# Designing a minibinder for a bacterial GxxExxY protein

The target is a GxxExxY protein from bacteria.

Target sequence: MSTGSLIHSEISKAIIGSAMTVLNTLKPGLSEKAYENALVIELRKRGHQVNQQKRHDVFYDGILIDTLIPDMIVDELVIADPKVKDDFTPTDQAQVIGYLAISGLKLALLLNFKHADLQWKRVVR

Starting binder sequence: RIIYEKYADDPRAFLEFALEYAGDDAEDEFYQWYMYRNRKNGKSQEEIFEEADEELEKLVEEIEEEE

Structure prediction before any mutation:
């Protein structure tokens, strides 16, 4: 077992730290979209590339059947998915696993801004 | 988390537990344990997170050197 091989650890650390700064600045009680937009701003201030609401088309036998739009992709490598809810659910995890499968990416972060302290969960495909 | 209290004074022991039982989630478990343990130190969540990262890095290096 290798403890030094965590996937995209520097990017995930930056996302979590930026989200903590956003939550500490704005406090709980705003909309999910407000925290999403603030996180995009904070990450860009720290020098990260952020693709917000990037469209990913899903095909079956060459036919477009769906379009998936993750909230943000950081440095083209990590999906960040802001939430405002009491707790994460299996549905939240299934959604981001779907995003990872379609985008070809391997790491997503669920980020919950509901409470005074940030909650996060790493989802690896 | 009941397990957080079992290892309250031993970051190395907690990390070794997390690596065995949480696998790929071990790093996040370590951060959450460290944040819980230090939540009353008058520091922001972000400051405690940075401290946890420094401690984790140190411990990971120590474990890898022992291999």
């Amino acid at each position: 077992m290798s403890t030094g091989s965590l996937i995209h650890s520097e990017i995930s650390k930056a996302i979590i730290g930026s989200a903590m700064t956003v939550l500490n600045t704005l406090k709980p009680g705003l909309s999910e979209k407000a925290y999403e937009n603030a996180l995009v701003i904070e990450l860009r201030k720290r020098g990260h590339q952020v693709n917000q609401q990037k469209r990913h088309d899903v095909f079956y036998d060459g036919i477009l059947i769906d379009t998936l739009i993750p909230d943000m992709i950081v440095d083209e490598l990590v999906i960040a998915d802001p939430k405002v809810k009491d707790d994460f659910t299996p549905t939240d995890q299934a959604q981001v696993i779907g995003y990872l499968a379609i985008s070809g990416l391997k790491l997503a972060l669920l980020l919950n801004f509901k409470h005074a302290d940030l909650q996060w969960k790493r989802v690896v495909r | 988390r009941i397990i957080y209290e079992k290892y309250a004074d031993d970051p190395r022991a907690f990390l070794e537990f997390a690596l065995e039982y949480a696998g790929d989630d071990a790093e996040d478990e370590f951060y959450q344990w460290y944040m819980y343990r230090n939540r009353k130190n008058g520091k922001s969540q972000e400051e405690i997170f940075e401290e946890a990262d420094e401690e984790l890095e140190k411990l990971v290096e120590e474990i890898e050197e022992e291999e």

Every structure here is predicted, and every verdict on binding is computed from those structures rather than measured.

## The binder's tail and helical body

What does E67Q, at the binder's C-terminus, do to the starting design?

Prediction: The calculation is indifferent to it, so the start remains the reference, the best design so far. The starting binder cannot be placed reliably on the target. Q67 only grazes target T3, and removing this side-chain charge brings no evident benefit.

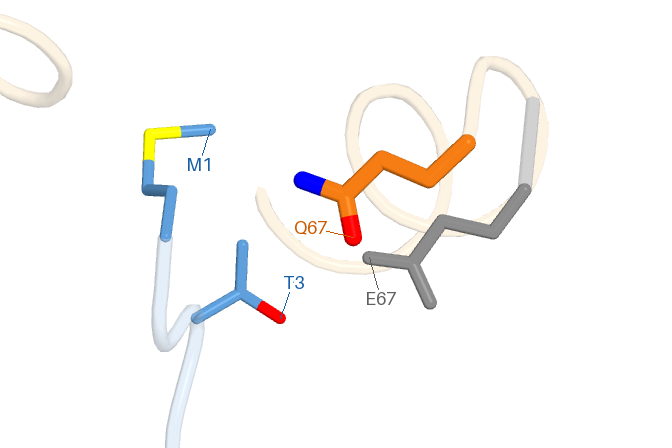
E67Q is shown near target M1 and T3, with the old side chain in gray, the new one in orange and target residues in blue. In every panel, a dashed line is a polar contact in that particular model; some don't hold up in repeat predictions, and the text doesn't count them.

How does a candidate combining D10S in a loop, Y31L in helix 3, and E50K and E57D in helix 4 fare?

Prediction: It is strongly favored by the calculation and becomes the reference, carrying all four mutations forward. The binder now has a defined position, with L31 against target K13 and W120. D57 just reaches K13, while S10 and K50 make no lasting contact. Leucine plausibly suits the tryptophan ring and the lysine's hydrocarbon stem, but no single mutation can be credited.

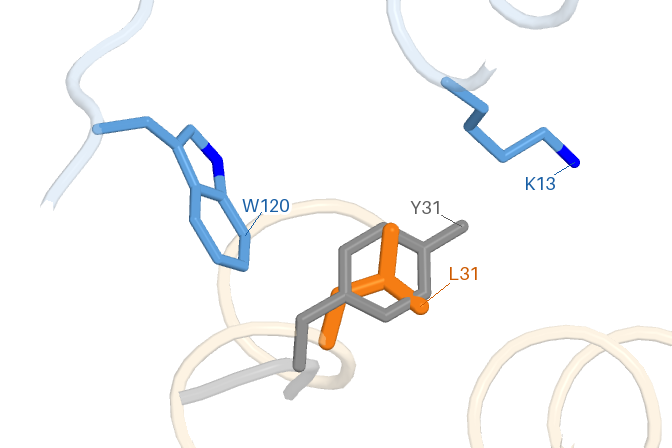
Y31L is shown with target K13 and W120.

## Around target M20 and W120

What follows from Q45S in helix 4?

Prediction: The mutation is expected to hurt badly. In the reference, Q45 lies against target M20 and D117 and hydrogen-bonds to the backbone of target A116 and L118. With serine, the binder's placement becomes uncertain. The short side chain probably cannot span the distance to that target loop.

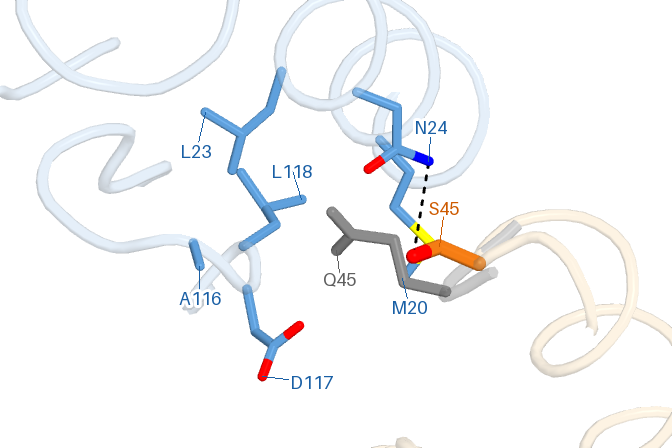
Q45S is shown with target M20, N24 and A116 to L118.

How does Q32L in helix 3 compare with the reference?

Prediction: It is predicted to be very harmful. Binder Q32 both rests against target W120 and hydrogen-bonds to its backbone, whereas the leucine candidate has no dependable binding position. Leucine offers nonpolar surface but no side-chain hydrogen bond, which suggests that the polar interaction matters here.

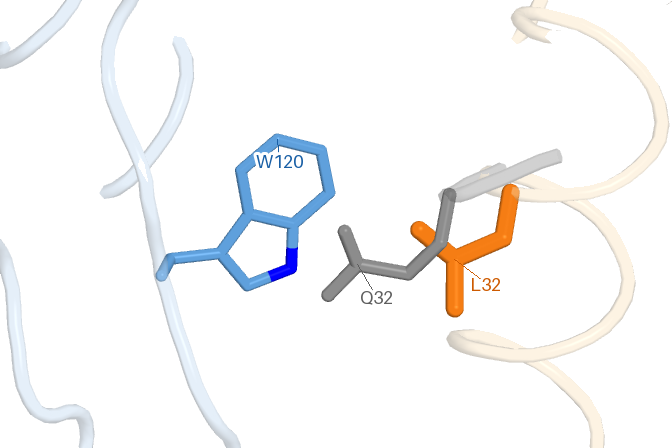
Q32L is shown with target W120.

What is the effect of F49I in helix 4?

Prediction: The calculation strongly disfavors it. Binder F49 covers a patch formed by target K13, I16, G17, M20 and W120, and with isoleucine no clear arrangement of the complex emerges. Both residues are hydrophobic, so the likely difference is shape: a smaller, branched side chain cannot cover what a broad ring does.

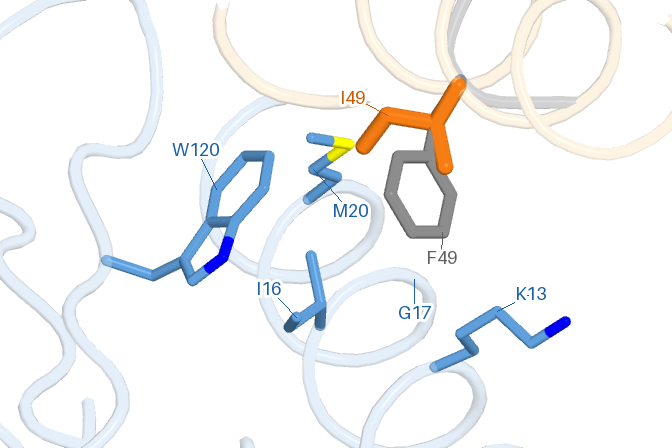
F49I, laid onto the earlier design's pose, is shown with target K13, I16, G17, M20 and W120.

## Helix 4 and the loop leading into it

What does S44P, in the loop just before helix 4, do?

Prediction: It is expected to help, and this candidate becomes the reference. Serine and proline both merely brush target N24. Nearby, binder E46 gives up its hydrogen bond and packing with target T21 and settles against N24. Proline may stiffen the entry to the helix, though the contacts alone do not explain the gain.

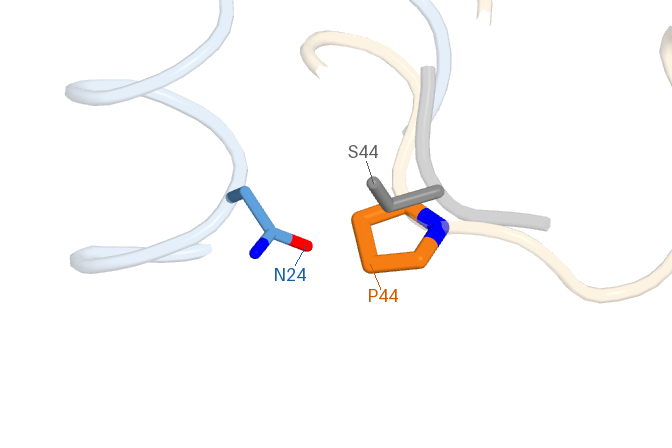
S44P is shown with target N24.

How does A52G, within helix 4, fare?

Prediction: It is predicted to be helpful and joins S44P in the reference. Neither residue holds a contact with the target, but the interface shifts. Binder D28 gains a salt bridge to target R122, and the backbones of binder D24 and Q45 gain hydrogen bonds to target S5 and N24, respectively. Binder L31 loosens from K13 and W120, and E46 loses a hydrogen bond to N24. Glycine usually destabilizes helices, so the benefit may come from letting this one sit differently.

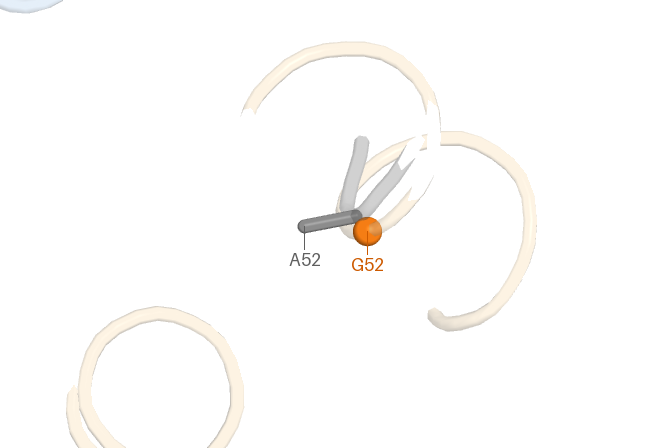
A52G is shown with no target residue close enough to draw.

What happens when helix 4 takes Q45H, D53K, D57S and V60E together?

Prediction: The set is expected to hurt greatly. The binder no longer has a trustworthy placement. Histidine replaces Q45 and its hydrogen-bonding amide, while D53K puts a positive charge where aspartate formed a salt bridge with target K13. Binder D57 and V60 had no persistent contacts, making the first two mutations the likelier causes, although their effects cannot be separated.

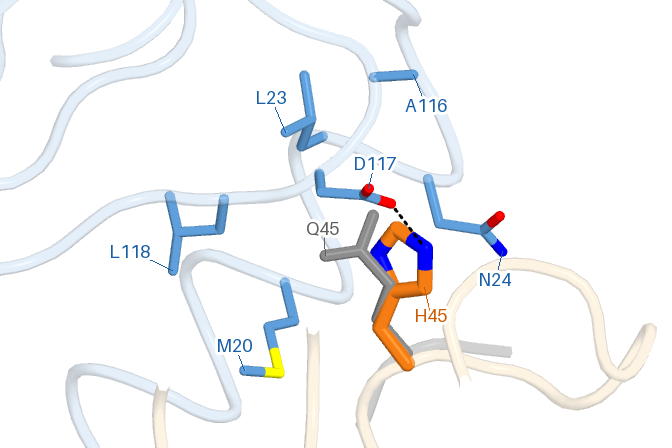
Q45H is shown with target M20, N24 and A116 to L118.

What does E54V in helix 4 change?

Prediction: It is predicted to be harmless but no improvement, so the reference stands. Neither glutamate nor valine engages the target, which probably explains why exchanging a charge for a nonpolar group matters so little.

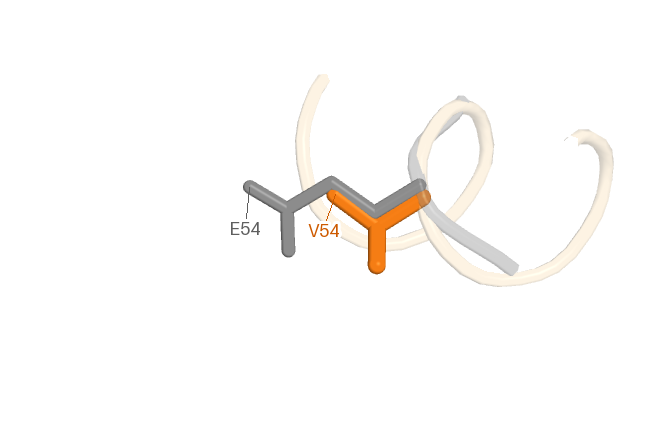
E54V is shown with no target residue within drawing range.

## Helix 3 and the loop leading into it

How does M35V in helix 3 compare?

Prediction: The mutation is disfavored by the calculation. Binder M35 nestles against target M20 and W120, whereas valine only skims M20. The backbone hydrogen bond from binder D24 to target S5 also disappears. Methionine's long, flexible side chain seems to reach a hydrophobic surface that valine falls short of.

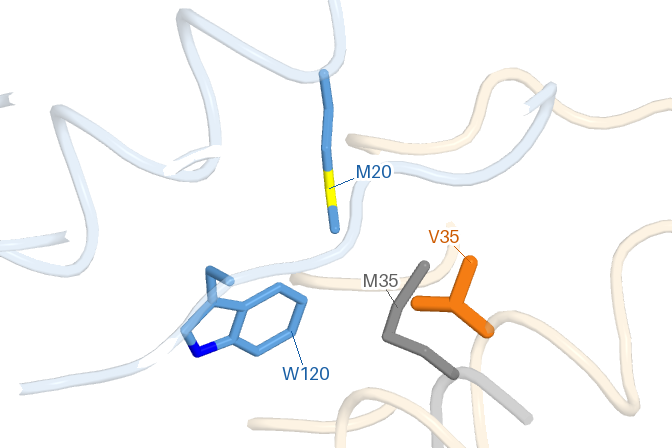
M35V is shown with target M20 and W120.

What comes of D24E, in the loop before helix 3?

Prediction: It is expected neither to help nor to hurt, and is not kept. The backbone hydrogen bond to target S5 gives way to glancing contacts with S5 and L6, and binder D28 loses its salt bridge to target R122. Neither interaction appears essential.

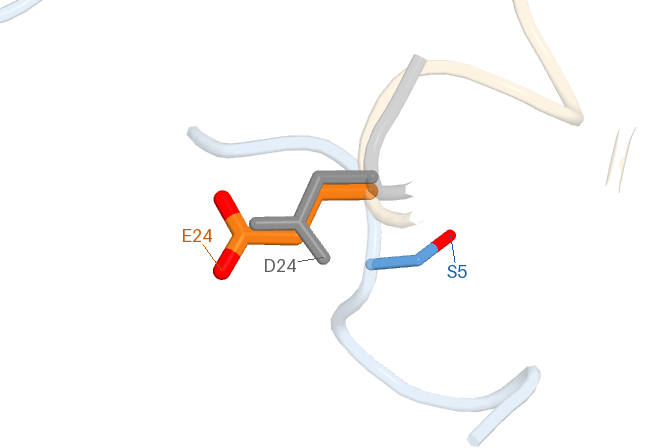
D24E is shown with target S5.

## The start of helix 4

What does Q45S do now that the reference contains P44 and G52?

Prediction: It is again predicted to be harmful, though less severely. Serine stays against target M20 and hydrogen-bonds to N24, but loses glutamine's contact with D117 and its bonds to the A116 and L118 backbone. Binder D24 and D28 also let go of target S5 and L6. New contacts from binder L31 to target W120 and binder E64 to target S2 do not compensate. Reach again looks important.

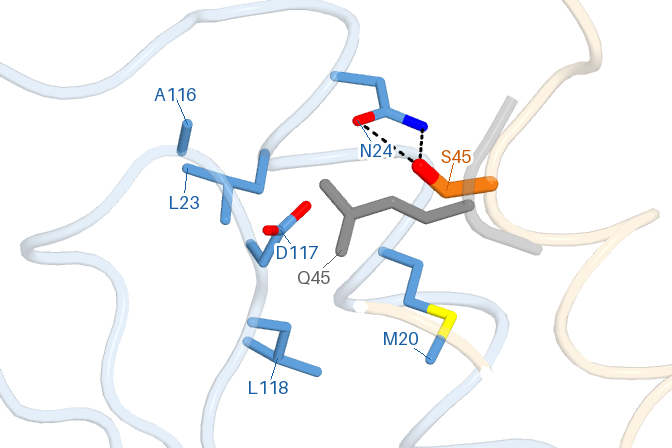
Q45S is shown in the updated reference with target M20, N24 and A116 to L118.

What about Q45E at the same position?

Prediction: The calculation disfavors it heavily. Glutamate matches glutamine's length and still meets target M20, but it cannot donate side-chain hydrogen bonds and brings a negative charge close to target D117. Binder D24, D28 and M35 also lose contacts with target S5, L6 and W120, respectively. The position seems to need a neutral amide as well as length.

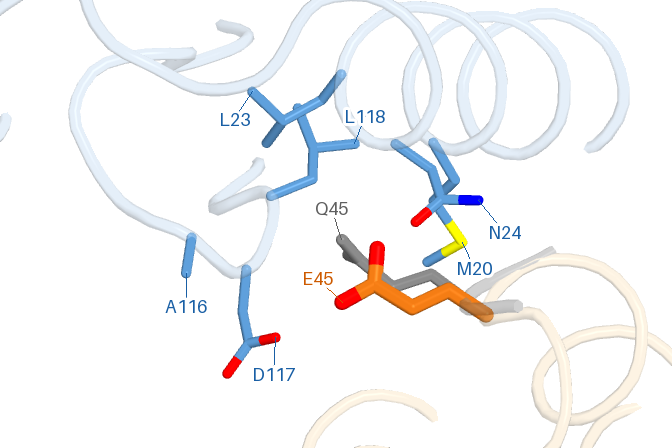
Q45E is shown with target M20, N24 and A116 to L118.

## Along helices 3 and 4

How does E55V in helix 4 fare?

Prediction: It is expected to make little difference, leaving the reference in place. Position 55 has no stable target contact with either side chain. The bond between binder D24's backbone and target S5 is lost, again suggesting that it is dispensable.

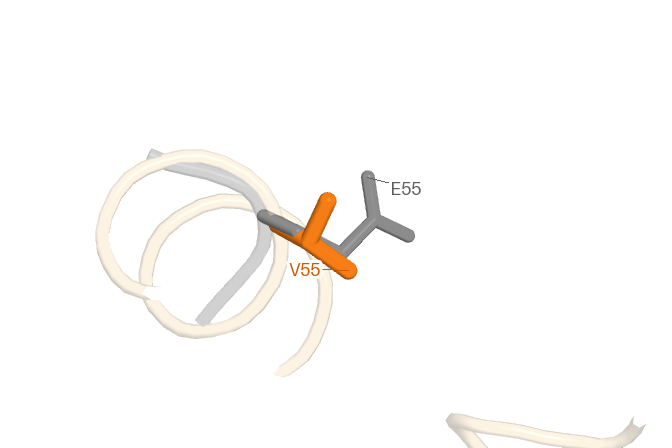
E55V is shown without target residues, as none lies close enough.

What is the effect of Y36W in helix 3?

Prediction: The change is predicted to be harmless, with no gain to carry forward. Although position 36 follows binder M35, neither aromatic side chain keeps hold of the target, so the larger ring apparently adds nothing to the interface.

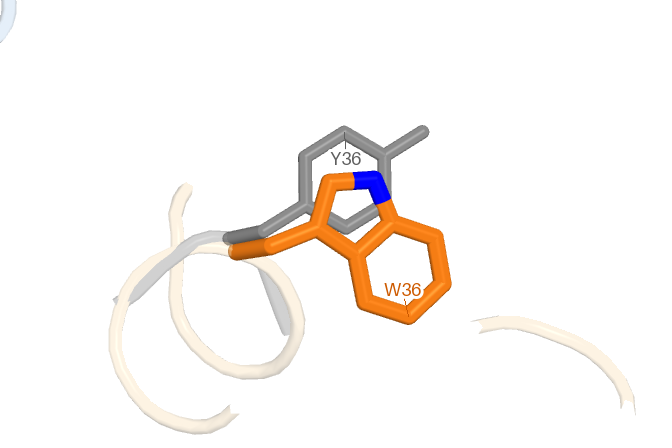
Y36W is shown with no target residue near enough to include.

How does a candidate with D24E in the loop, W33F in helix 3, and Q45N and E61K in helix 4 compare?

Prediction: This combination is expected to hurt substantially. Asparagine touches target M20 and hydrogen-bonds to N24 but misses the A116 and L118 backbone. Binder Q32 loses its hydrogen bond to target W120, M35 slips off that residue, and D28 moves from target L6 to W120. Positions 33 and 61 stay off the interface, and D24E, here just touching L6, was neutral alone. The shorter amide at 45 is therefore the leading suspect, though it is not isolated.

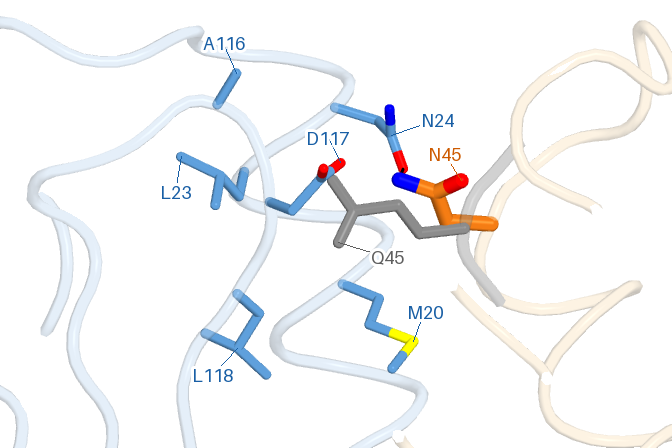
Q45N is shown with target M20, N24 and A116 to L118.

What does L31G in helix 3 do?

Prediction: It is strongly disfavored by the calculation. In this reference, leucine only lightly touches target K13 and W120, and glycine retains a faint contact with W120. Yet binder D24, D28 and M35 lose contacts with target S5, L6 and W120, respectively, and a new salt bridge from binder D25 to target K121 does not make up for it. Leucine may support the helix that presents the neighboring side chains.

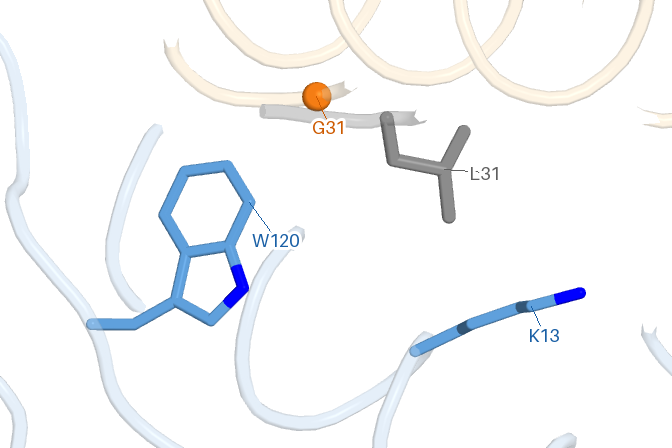
L31G is shown with target K13 and W120.

What follows from K58R in helix 4?

Prediction: The calculation shows no real preference, and the reference is unchanged. The mutation preserves a positive charge at a position where neither side chain has a regular partner on the target.

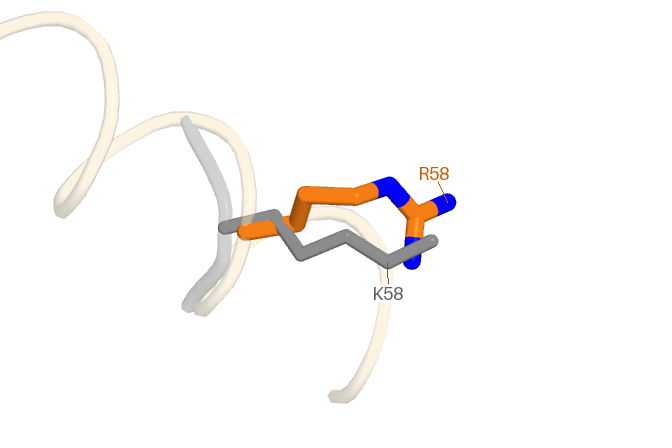
K58R is shown with no target residue in range.

What happens with E27R and Q32M in helix 3 plus E46R and E64L in helix 4?

Prediction: Together they are predicted to be highly harmful. The complex loses its well-defined arrangement. Binder E46 had touched target G17, hydrogen-bonded to T21 and formed a salt bridge with the target's own R46, which an arginine would probably repel. Methionine, like leucine, lacks the amide that binder Q32 offers the W120 backbone. Binder E27 had rested against target L6, and E64 had grazed T3. The blame cannot be assigned to any one mutation.

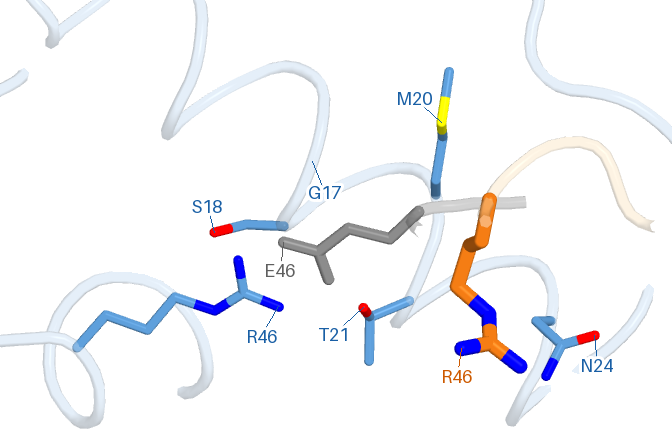
Binder mutation E46R is shown with target G17, T21, N24 and R46.

## What the target asks of a binder

The best design carries D10S, Y31L, S44P, E50K, A52G and E57D. The calculation favors it far above the start and models its interface with confidence.

Final binder sequence: RIIYEKYADSPRAFLEFALEYAGDDAEDEFLQWYMYRNRKNGKPQEEIFKEGDEELDKLVEEIEEEE

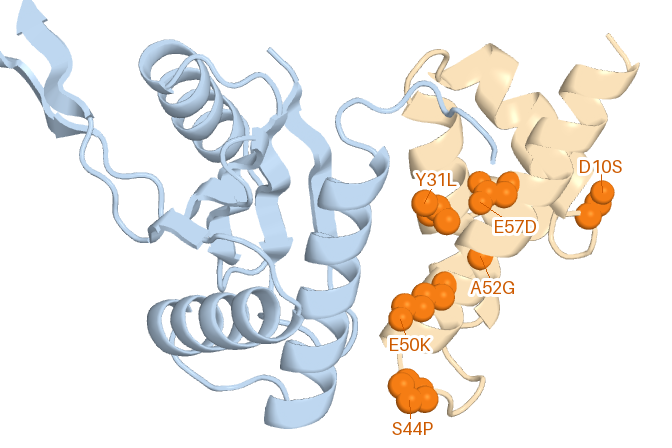
The final complex shows the target in pale blue, the binder in pale orange and the side chains that differ from the start as orange spheres.

The predictions favor hydrophobic coverage of target M20 and W120, supplied by a broad aromatic ring at binder position 49 and a long, flexible side chain at 35. Around that patch they favor glutamines that bond to the target's backbone: Q32 to W120, and Q45 to A116 and L118. They also favor leucine over glycine at 31, and P44 and G52, which probably act indirectly.

In the modelled interface, binder E46 and D53 pair with target R46 and K13. Keeping them acidic looks prudent, although they were changed only alongside other mutations. Binder E27 and D28 lie against target L6, and D28 also engages W120 and R122.

The substitutions tried at binder positions 36, 54, 55 and 58 make little predicted difference. The calculation argues against small, branched replacements at 35 or 49, a nonpolar residue at 32, and a short or negatively charged side chain at 45.